We start with an 86-residue minibinder and its target, an ATPase from Flavobacteriales, of which this sequence may be just one domain.

Target: MQRYSFGNGYKYRHLYMFEKQKVVFTGAPASGKTTLLNSVNHAEISCFDEVSRAVISALQAKGSRRPFLENPLAFSEALFEQRLHDYFEETTTPVQLYDRGIHDVVAYLNELGADMPCGMESDCKNFTYDKVFIFPPWEAIFKQDKERIEKFNESIKLHRALVETYTAFGMECIEVPRVSVVKRLTFILENL

Starting binder: MKINYSKDMPLKEQIAIGVLFNVTVKQIVEVVGDTPENRERATKLVASLYNESSSIEEWVDKMDAVMEGATPESIYEEMEKAERKQ

Backbone model:
Amino acid sequence: MQRYSFGNGYKYRHLYMFEKQKVVFTGAPASGKTTLLNSVNHAEISCFDEVSRAVISALQAKGSRRPFLENPLAFSEALFEQRLHDYFEETTTPVQLYDRGIHDVVAYLNELGADMPCGMESDCKNFTYDKVFIFPPWEAIFKQDKERIEKFNESIKLHRALVETYTAFGMECIEVPRVSVVKRLTFILENL
Amino acid sequence: MKINYSKDMPLKEQIAIGVLFNVTVKQIVEVVGDTPENRERATKLVASLYNESSSIEEWVDKMDAVMEGATPESIYEEMEKAERKQ
């Protein structure tokens, strides 16, 4: 990559006039986050899809049938490694949009009461995102039965844990309003 | 897909318009079926709404109104209305 000094004005490689932004969509399950991220399609945005299925598939190829249930810590470490890989992936676009961040793993491990690997916290301190959009749980998305009420309450707990974790690492969570797809995207794009 | 960007428009705004345009076209063709004909018609509908709008907020409201409770029939009506304005 070639870097140019801007002397008496801007000369070459005008593409570097825009600061690149690392943007995270985070939130509890059933918040509409992944559906919204999957609808984003633009030449100036690099989207990094949700990685848990690829991690599950890789662990299953090694013989694990239900990787998260069998070894939650190993699963979390594999998620973290893949998300950190995506964090450093070089792109030519001004916006990098991630479906969850490395900090999501820390929030999850804290909720499990697990001991935090030392390298993980250090990486989270060193490698932050420029914008964090958090999608709140929607009561209307959950089916209305007793089991779903309990899962909605669990989603509220996870939502709080995500906010606390990102905040502890110096990032502000911008809460996405519970509105239509187009209006949610408008809110996000206005806050970039 | 004929939204005329001003060359003076900030890149951030150009990105926003492009993203909102593409998502709305995708939403429309998910309702009526994703064929080349329907995609072209959806593109014209979304562009027509943009050209009738004085602001991004007004455009968003119009697109949201089209998608509220949308059925294939209601989308075809909006497409035909937009085509008659040509």
């Amino acid at each position: 990559m070639q870097r140019y000094s801007f002397g008496n004005g801007y000369k070459y490689r005008h593409l570097y006039m825009f600061e690149k932004q690392k943007v995270v969509f985070t939130g509890a399950p059933a918040s509409g986050k992944t559906t919204l991220l999957n609808s984003v399609n633009h030449a100036e945005i690099s989207c990094f899809d949700e990685v848990s299925r690829a991690v599950i598939s890789a662990l299953q190829a090694k013989g694990s049938r239900r990787p998260f249930l069998e070894n939650p810590l190993a699963f979390s470490e594999a998620l973290f490694e893949q998300r950190l890989h995506d964090y450093f992936e070089e792109t030519t676009t001004p916006v990098q949009l991630y479906d969850r961040g490395i900090h999501d793993v820390v929030a999850y491990l804290n909720e499990l009461g697990a001991d935090m690997p030392c390298g993980m916290e250090s990486d989270c301190k060193n490698f932050t995102y420029d914008k964090v959009f958090i999608f709140p749980p929607w009561e209307a998305i959950f089916k209305q039965d007793k089991e779903r009420i309990e899962k909605f309450n669990e989603s509220i707990k996870l939502h709080r844990a995500l906010v606390e974790t990102y905040t502890a690492f110096g990032m502000e969570c911008i809460e996405v309003p519970r509105v239509s797809v187009v209006k949610r995207l408008t809110f996000i794009l206005e806050n970039l | 897909m004929k939204i005329n960007y001003s060359k003076d428009m900030p890149l951030k705004e150009q990105i926003a318009i492009g993203v909102l345009f593409n998502v709305t076209v995708k939403q429309i063709v998910e309702v009526v079926g994703d064929t080349p004909e329907n995609r072209e018609r959806a593109t014209k509908l979304v562009a027509s709404l943009y050209n009738e709008s004085s602001s991004i907020e007004e455009w968003v409201d119009k697109m949201d109104a089209v998608m509220e409770g949308a059925t294939p029939e209601s989308i075809y009506e909006e497409m035909e209305k937009a085509e008659r304005k040509q």

The binder lays its first helix across the target. Leu11 meets the target's Phe18, while Ile15, Val19 and Val23 run along a stretch from the target's Ser39 to Ile45. Ala16 and Leu20 face a target helix carrying Leu185 and Leu189. From the binder's third helix, Val60 rests on that same target helix, and Asp61 and Asp64 form salt bridges with its Lys183.

None of these binders has been made or assayed, so every structure and outcome is a computed prediction. We compare each design with the parent sequence, meaning the best one so far.

## Design 1: L20M

With L20M, the modelled interface deteriorates sharply. The binder's Leu20 sits against the target's Leu185, Thr186 and Leu189, but with methionine there is no reliable pose to inspect. Both side chains are hydrophobic, so leucine's compact, branched shape probably matters here.

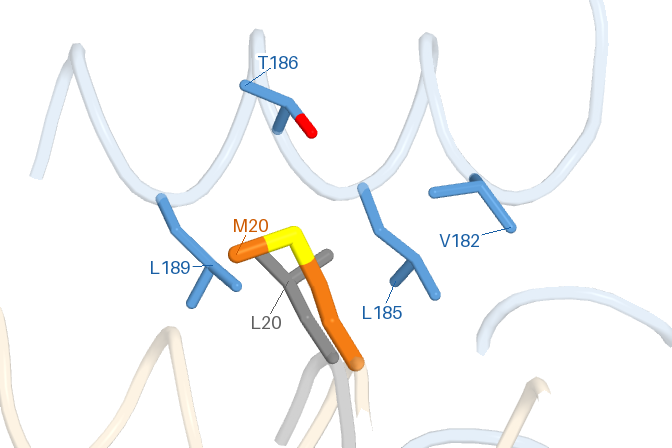
L20M near the target's Val182, Leu185, Thr186 and Leu189, with the old side chain gray, the new one orange and target residues blue. In every panel, a dashed line is a polar contact in that particular model; the discussion ignores those that don't recur across predictions.

## Design 2: I15A and V19T

Combining I15A and V19T also causes a large deterioration, leaving the binder's placement uncertain. In the parent sequence, Ile15 covers the target's His42, Glu44 and Ile45, and Val19 touches its His42 and Leu189. Alanine removes bulk and threonine brings a hydroxyl into nonpolar packing; either could be responsible.

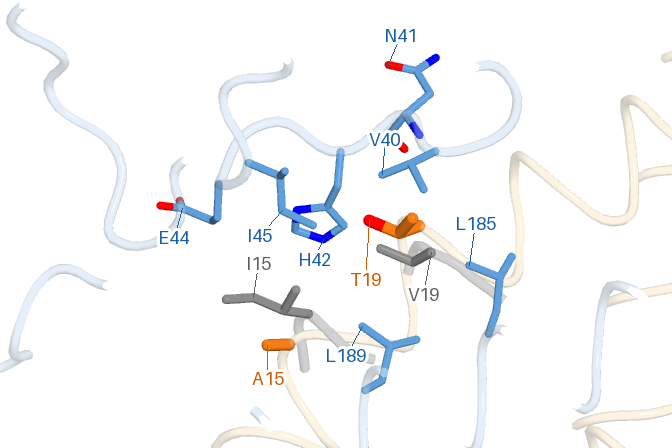
I15A and V19T laid onto the earlier design's pose, near the target's His42, Glu44, Ile45 and Leu189.

## Design 3: V23Q

V23Q makes the modelled interface deteriorate badly. Glutamine keeps valine's contacts with the target's Ser39 and Leu185, reaches Val181 and adds a hydrogen bond to Ser39. Yet the binder shifts, its Lys26 losing a hydrogen bond to the target's Asn38 backbone and its Gln27 leaving Val181. The longer side chain may simply need too much room.

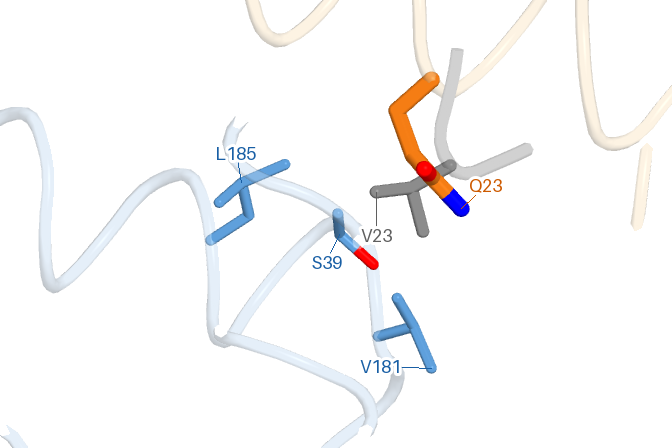
V23Q beside the target's Ser39, Val181 and Leu185.

## Design 4: K44R and M63L

After K44R and M63L, the modelled interface holds about level. Binder position 44, on the second helix, has no lasting target contact with either side chain. On the third helix, Leu63 settles against the target's Val182, which methionine only grazes, but the pair brings no clear benefit and we drop it.

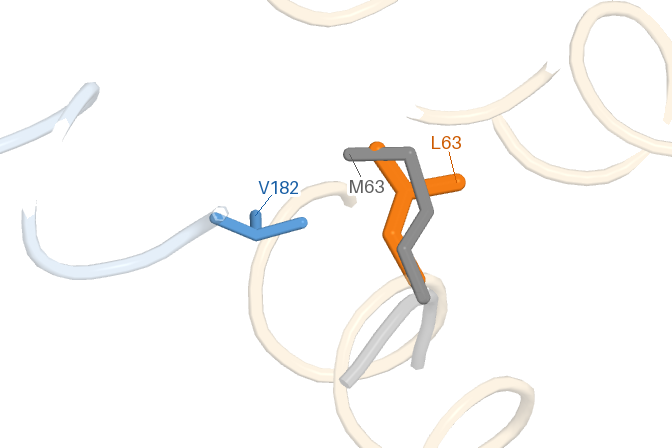
M63L next to the target's Val182.

## Design 5: L11V and T24I

A steep deterioration follows L11V and T24I. The shorter Val11 loses leucine's contact with the target's Phe18, while Ile24 leans on the target's Val182, which threonine hardly reaches. The binder's Gln27 and Val60 also lose contact with Val181 and Thr186, respectively. Lost reach or new crowding could explain this result.

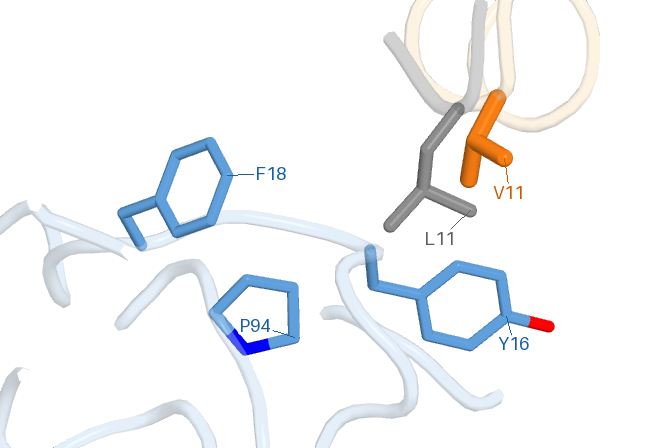
L11V with the target's Tyr16, Phe18 and Pro94.

## Design 6: D64S

The modelled interface deteriorates with D64S. The binder's Asp64 hydrogen-bonds to the target's Ser180 and forms a salt bridge with Lys183. Serine, short and uncharged, does neither, and the binder's Val23, Lys26 and Gln27 lose contacts too. The carboxylate seems to help anchor the whole arrangement.

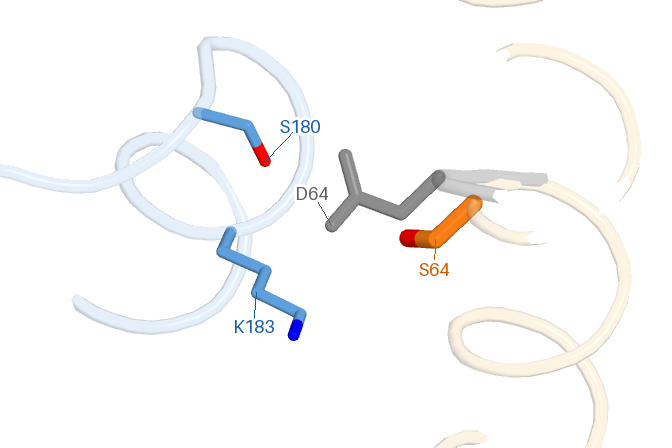
D64S facing the target's Ser180 and Lys183.

## Design 7: N22K

N22K likewise brings a deterioration. Lysine retains asparagine's hydrogen bond to the target's Asn41 backbone and adds packing against that residue, while the binder's Lys26 and Gln27 let go of the target's Asn38 and Val181. Perhaps the short, neutral amide makes this bond with less disturbance to its neighbors.

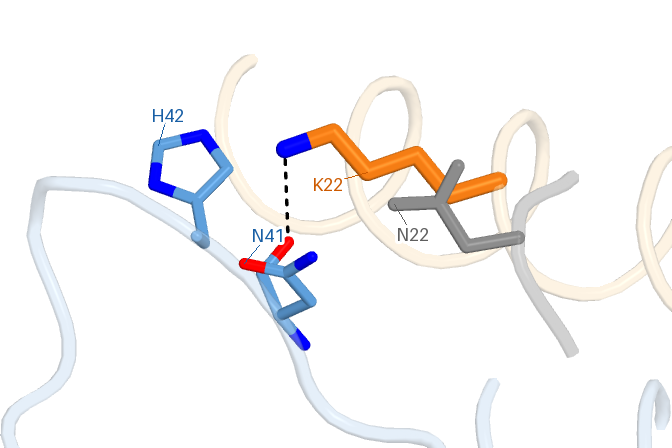
N22K alongside the target's Asn41 and His42.

## Design 8: Q27E

Q27E leaves the modelled interface essentially unchanged. Glutamine and glutamate are similar in shape and both rest on the target's Val181, so this contact appears indifferent to the added charge. We keep glutamine.

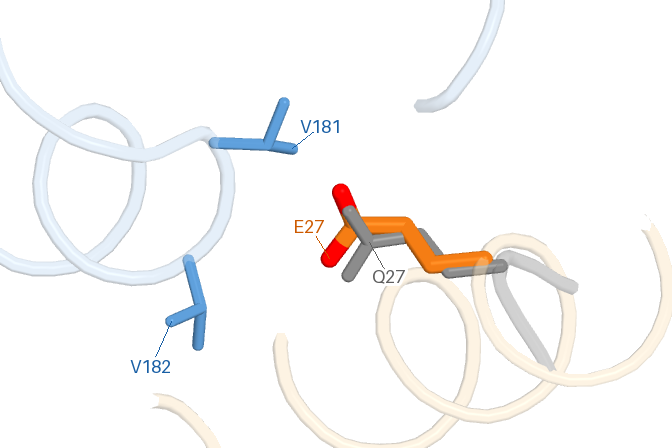
Q27E by the target's Val181 and Val182.

## Design 9: V19L and V60L

When we make V19L and V60L together, the modelled interface deteriorates severely and no dependable pose emerges. The binder's Val19 normally fits against the target's His42 and Leu189, and Val60 against Val182, Lys183 and Thr186. An extra carbon could overfill either site, though we cannot tell which.

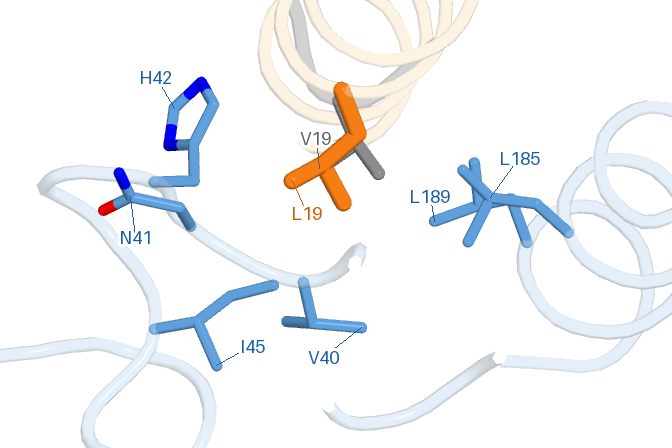
V19L among the target's His42, Ile45, Leu185 and Leu189.

## Design 10: E57K

Reversing a charge with E57K makes little difference to the modelled interface. Neither side chain at this third-helix position engages the target consistently, which may be why. The binder's Gln27 slips off the target's Val181 without evident cost, and the parent sequence stays.

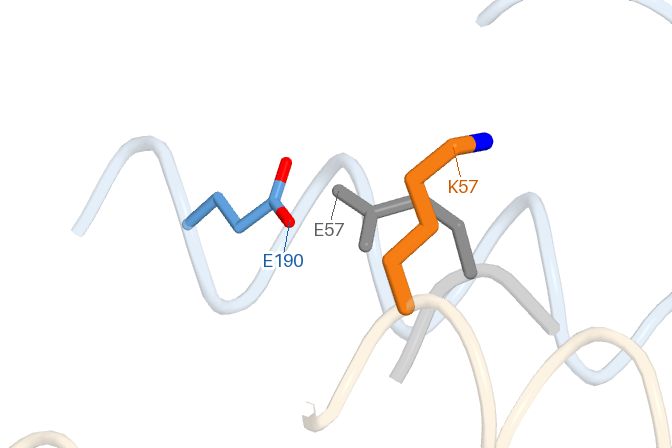
E57K with the target's Glu190.

## Design 11: L11K

With L11K, the modelled interface improves. Leucine's contact with the target's Phe18 gives way to lysine packing on Met17 and forming a salt bridge with Glu44, while the binder's Lys12 takes up Phe18. A long chain with a positive tip plausibly suits this partly greasy, partly acidic edge. This becomes the parent sequence.

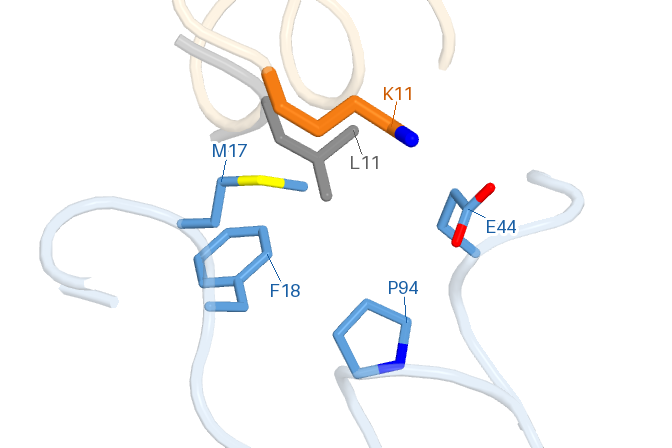
L11K near the target's Met17, Phe18, Glu44 and Pro94.

## Design 12: A16I

Adding A16I improves the modelled interface too. Both side chains touch the target's Leu189, but isoleucine offers more hydrophobic surface and probably fills the space better. The binder's Pro10 gains the target's Tyr16, although Ile15 loses Ile45, Leu20 loses Leu189, and Lys26 loses its bond to Asn38. We carry A16I forward with L11K.

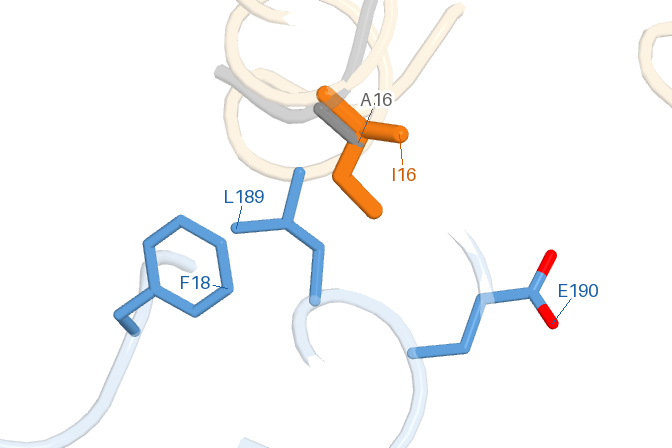
A16I with the target's Phe18, Leu189 and Glu190.

## Design 13: Q27M

On making Q27M, we see the modelled interface deteriorate. Methionine lies against the target's Val181 and Val182, which glutamine only brushes in the parent sequence, while the binder's Pro10 parts from the target's Tyr16. The contacts do not readily explain the decline.

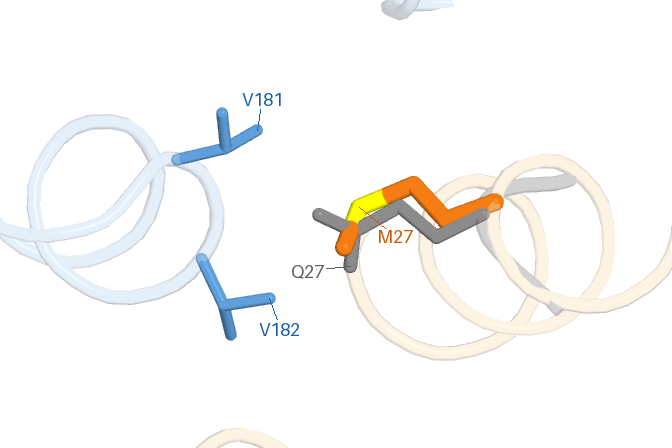
Q27M beside the target's Val181 and Val182.

## Design 14: I15M and V23A

Together, I15M and V23A give an improvement. Met15 keeps isoleucine's contacts with the target's His42 and Glu44, trading Met17 and Phe18 for Ile45. Ala23 stays on the target's Ser39 but no longer reaches Leu185, and the binder's Lys12 regains Leu192 as Pro10 leaves Tyr16. A flexible chain at one site and less bulk at the other may seat the helix better, but we cannot divide the credit. Both join the parent sequence.

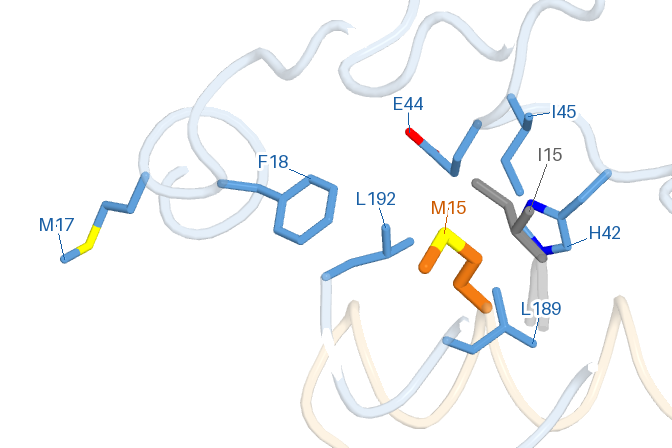
I15M surrounded by the target's Met17, Phe18, His42, Glu44 and Ile45.

## Design 15: L20Y

For L20Y, the modelled interface deteriorates drastically. The binder's Leu20 now rests on the target's Leu185, and tyrosine yields no trustworthy pose. Taken with the methionine result, this suggests a closely fitted site that accepts neither a longer chain nor a bulky ring.

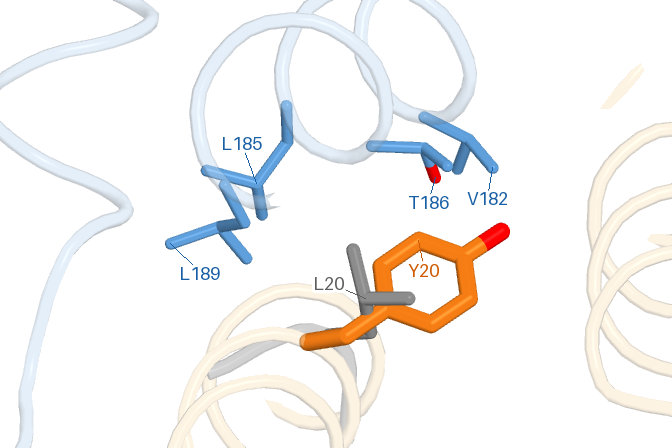
L20Y opposite the target's Val182, Leu185, Thr186 and Leu189.

## Design 16: D61E

The modelled interface is much the same with D61E. Glutamate preserves aspartate's salt bridge to the target's Lys183, and the binder's Lys11 picks up the target's Phe18. The flexible Lys183 presumably accommodates either length of acid. We retain aspartate.

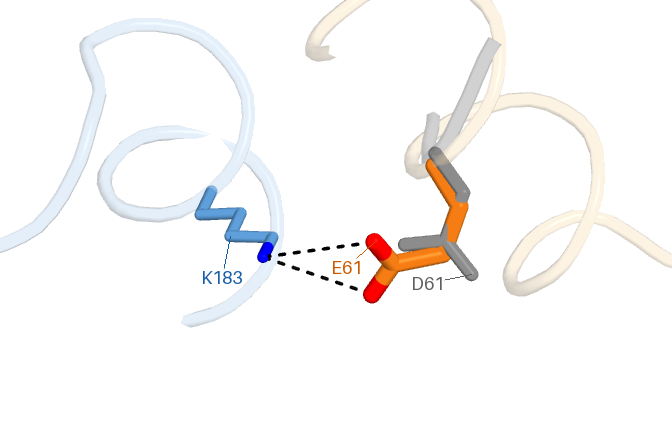
D61E facing the target's Lys183.

## Design 17: M15Q and K26Y

Pairing M15Q with K26Y produces a major deterioration. Gln15 abandons methionine's packing on the target's His42 and Ile45, moving onto Met17 and Phe18 and hydrogen-bonding to Glu44 and the Tyr16 and Met17 backbone. Tyr26 presses on the target's Asn38 and Ser39, which lysine only skims. The pose shifts, and the binder's Lys12 loses its packing on the target's Leu192. Either substitution could be displacing the helix, despite the new bonds.

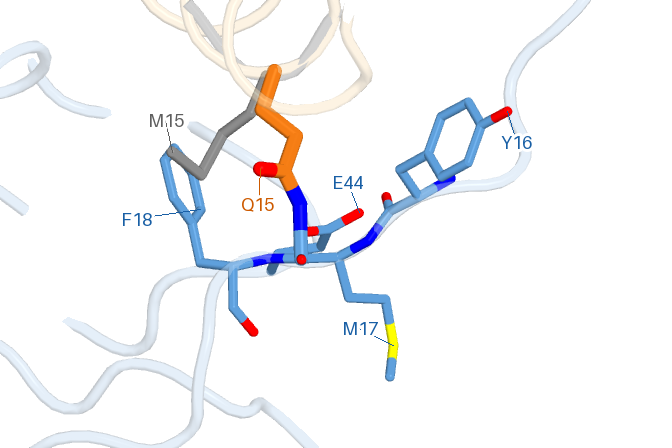
M15Q with the old binder laid onto the new pose, near the target's Tyr16, Met17, Phe18 and Glu44.

## What this target wants

The best binder overall is design 14, carrying L11K, I15M, A16I and V23A. Its modelled interface is confidently placed and greatly improved over the start.

Final binder: MKINYSKDMPKKEQMIIGVLFNATVKQIVEVVGDTPENRERATKLVASLYNESSSIEEWVDKMDAVMEGATPESIYEEMEKAERKQ

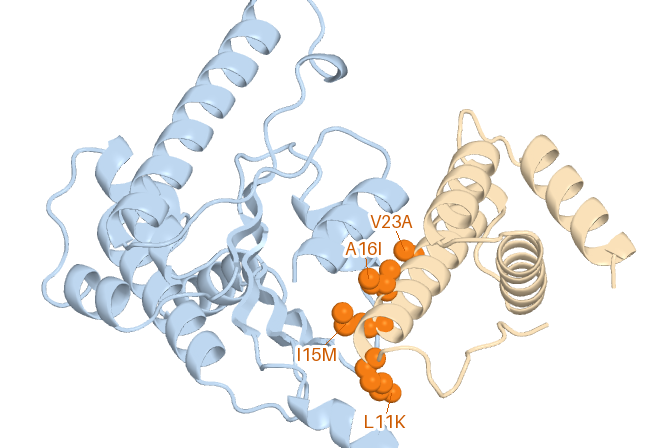
The final complex, with the target pale blue, the binder pale orange and side chains that differ from the start as orange spheres.

The predictions favor a closely fitted hydrophobic face on the binder's first helix: Met15 on the target's His42, Glu44 and Ile45, Ile16 and Val19 on Leu189, and Leu20 on Leu185. A small side chain suits binder position 23, although alanine appears only together with Met15. On the third helix, Val60 adds packing against the target's Val182 and Lys183.

Around that face, they favor polar anchors. The binder's Lys12 packs on the target's Phe18 and hydrogen-bonds to the Glu190 and Leu192 backbone, and Asn22 bonds to the Asn41 backbone. The target's Lys183 is well served by Asp64 and either acid at binder position 61. Lysine is preferred at binder position 11, though its salt bridge is not a steady feature of the final model.

The predictions argue against methionine or tyrosine at binder position 20, lysine at 22, glutamine at 23, methionine at 27 and serine at 64. Enlarging Val19 and Val60 together, or making position 15 polar while enlarging 26, also fares poorly. On this target, an added contact often fails to help, and the fit of the whole helix appears to matter more.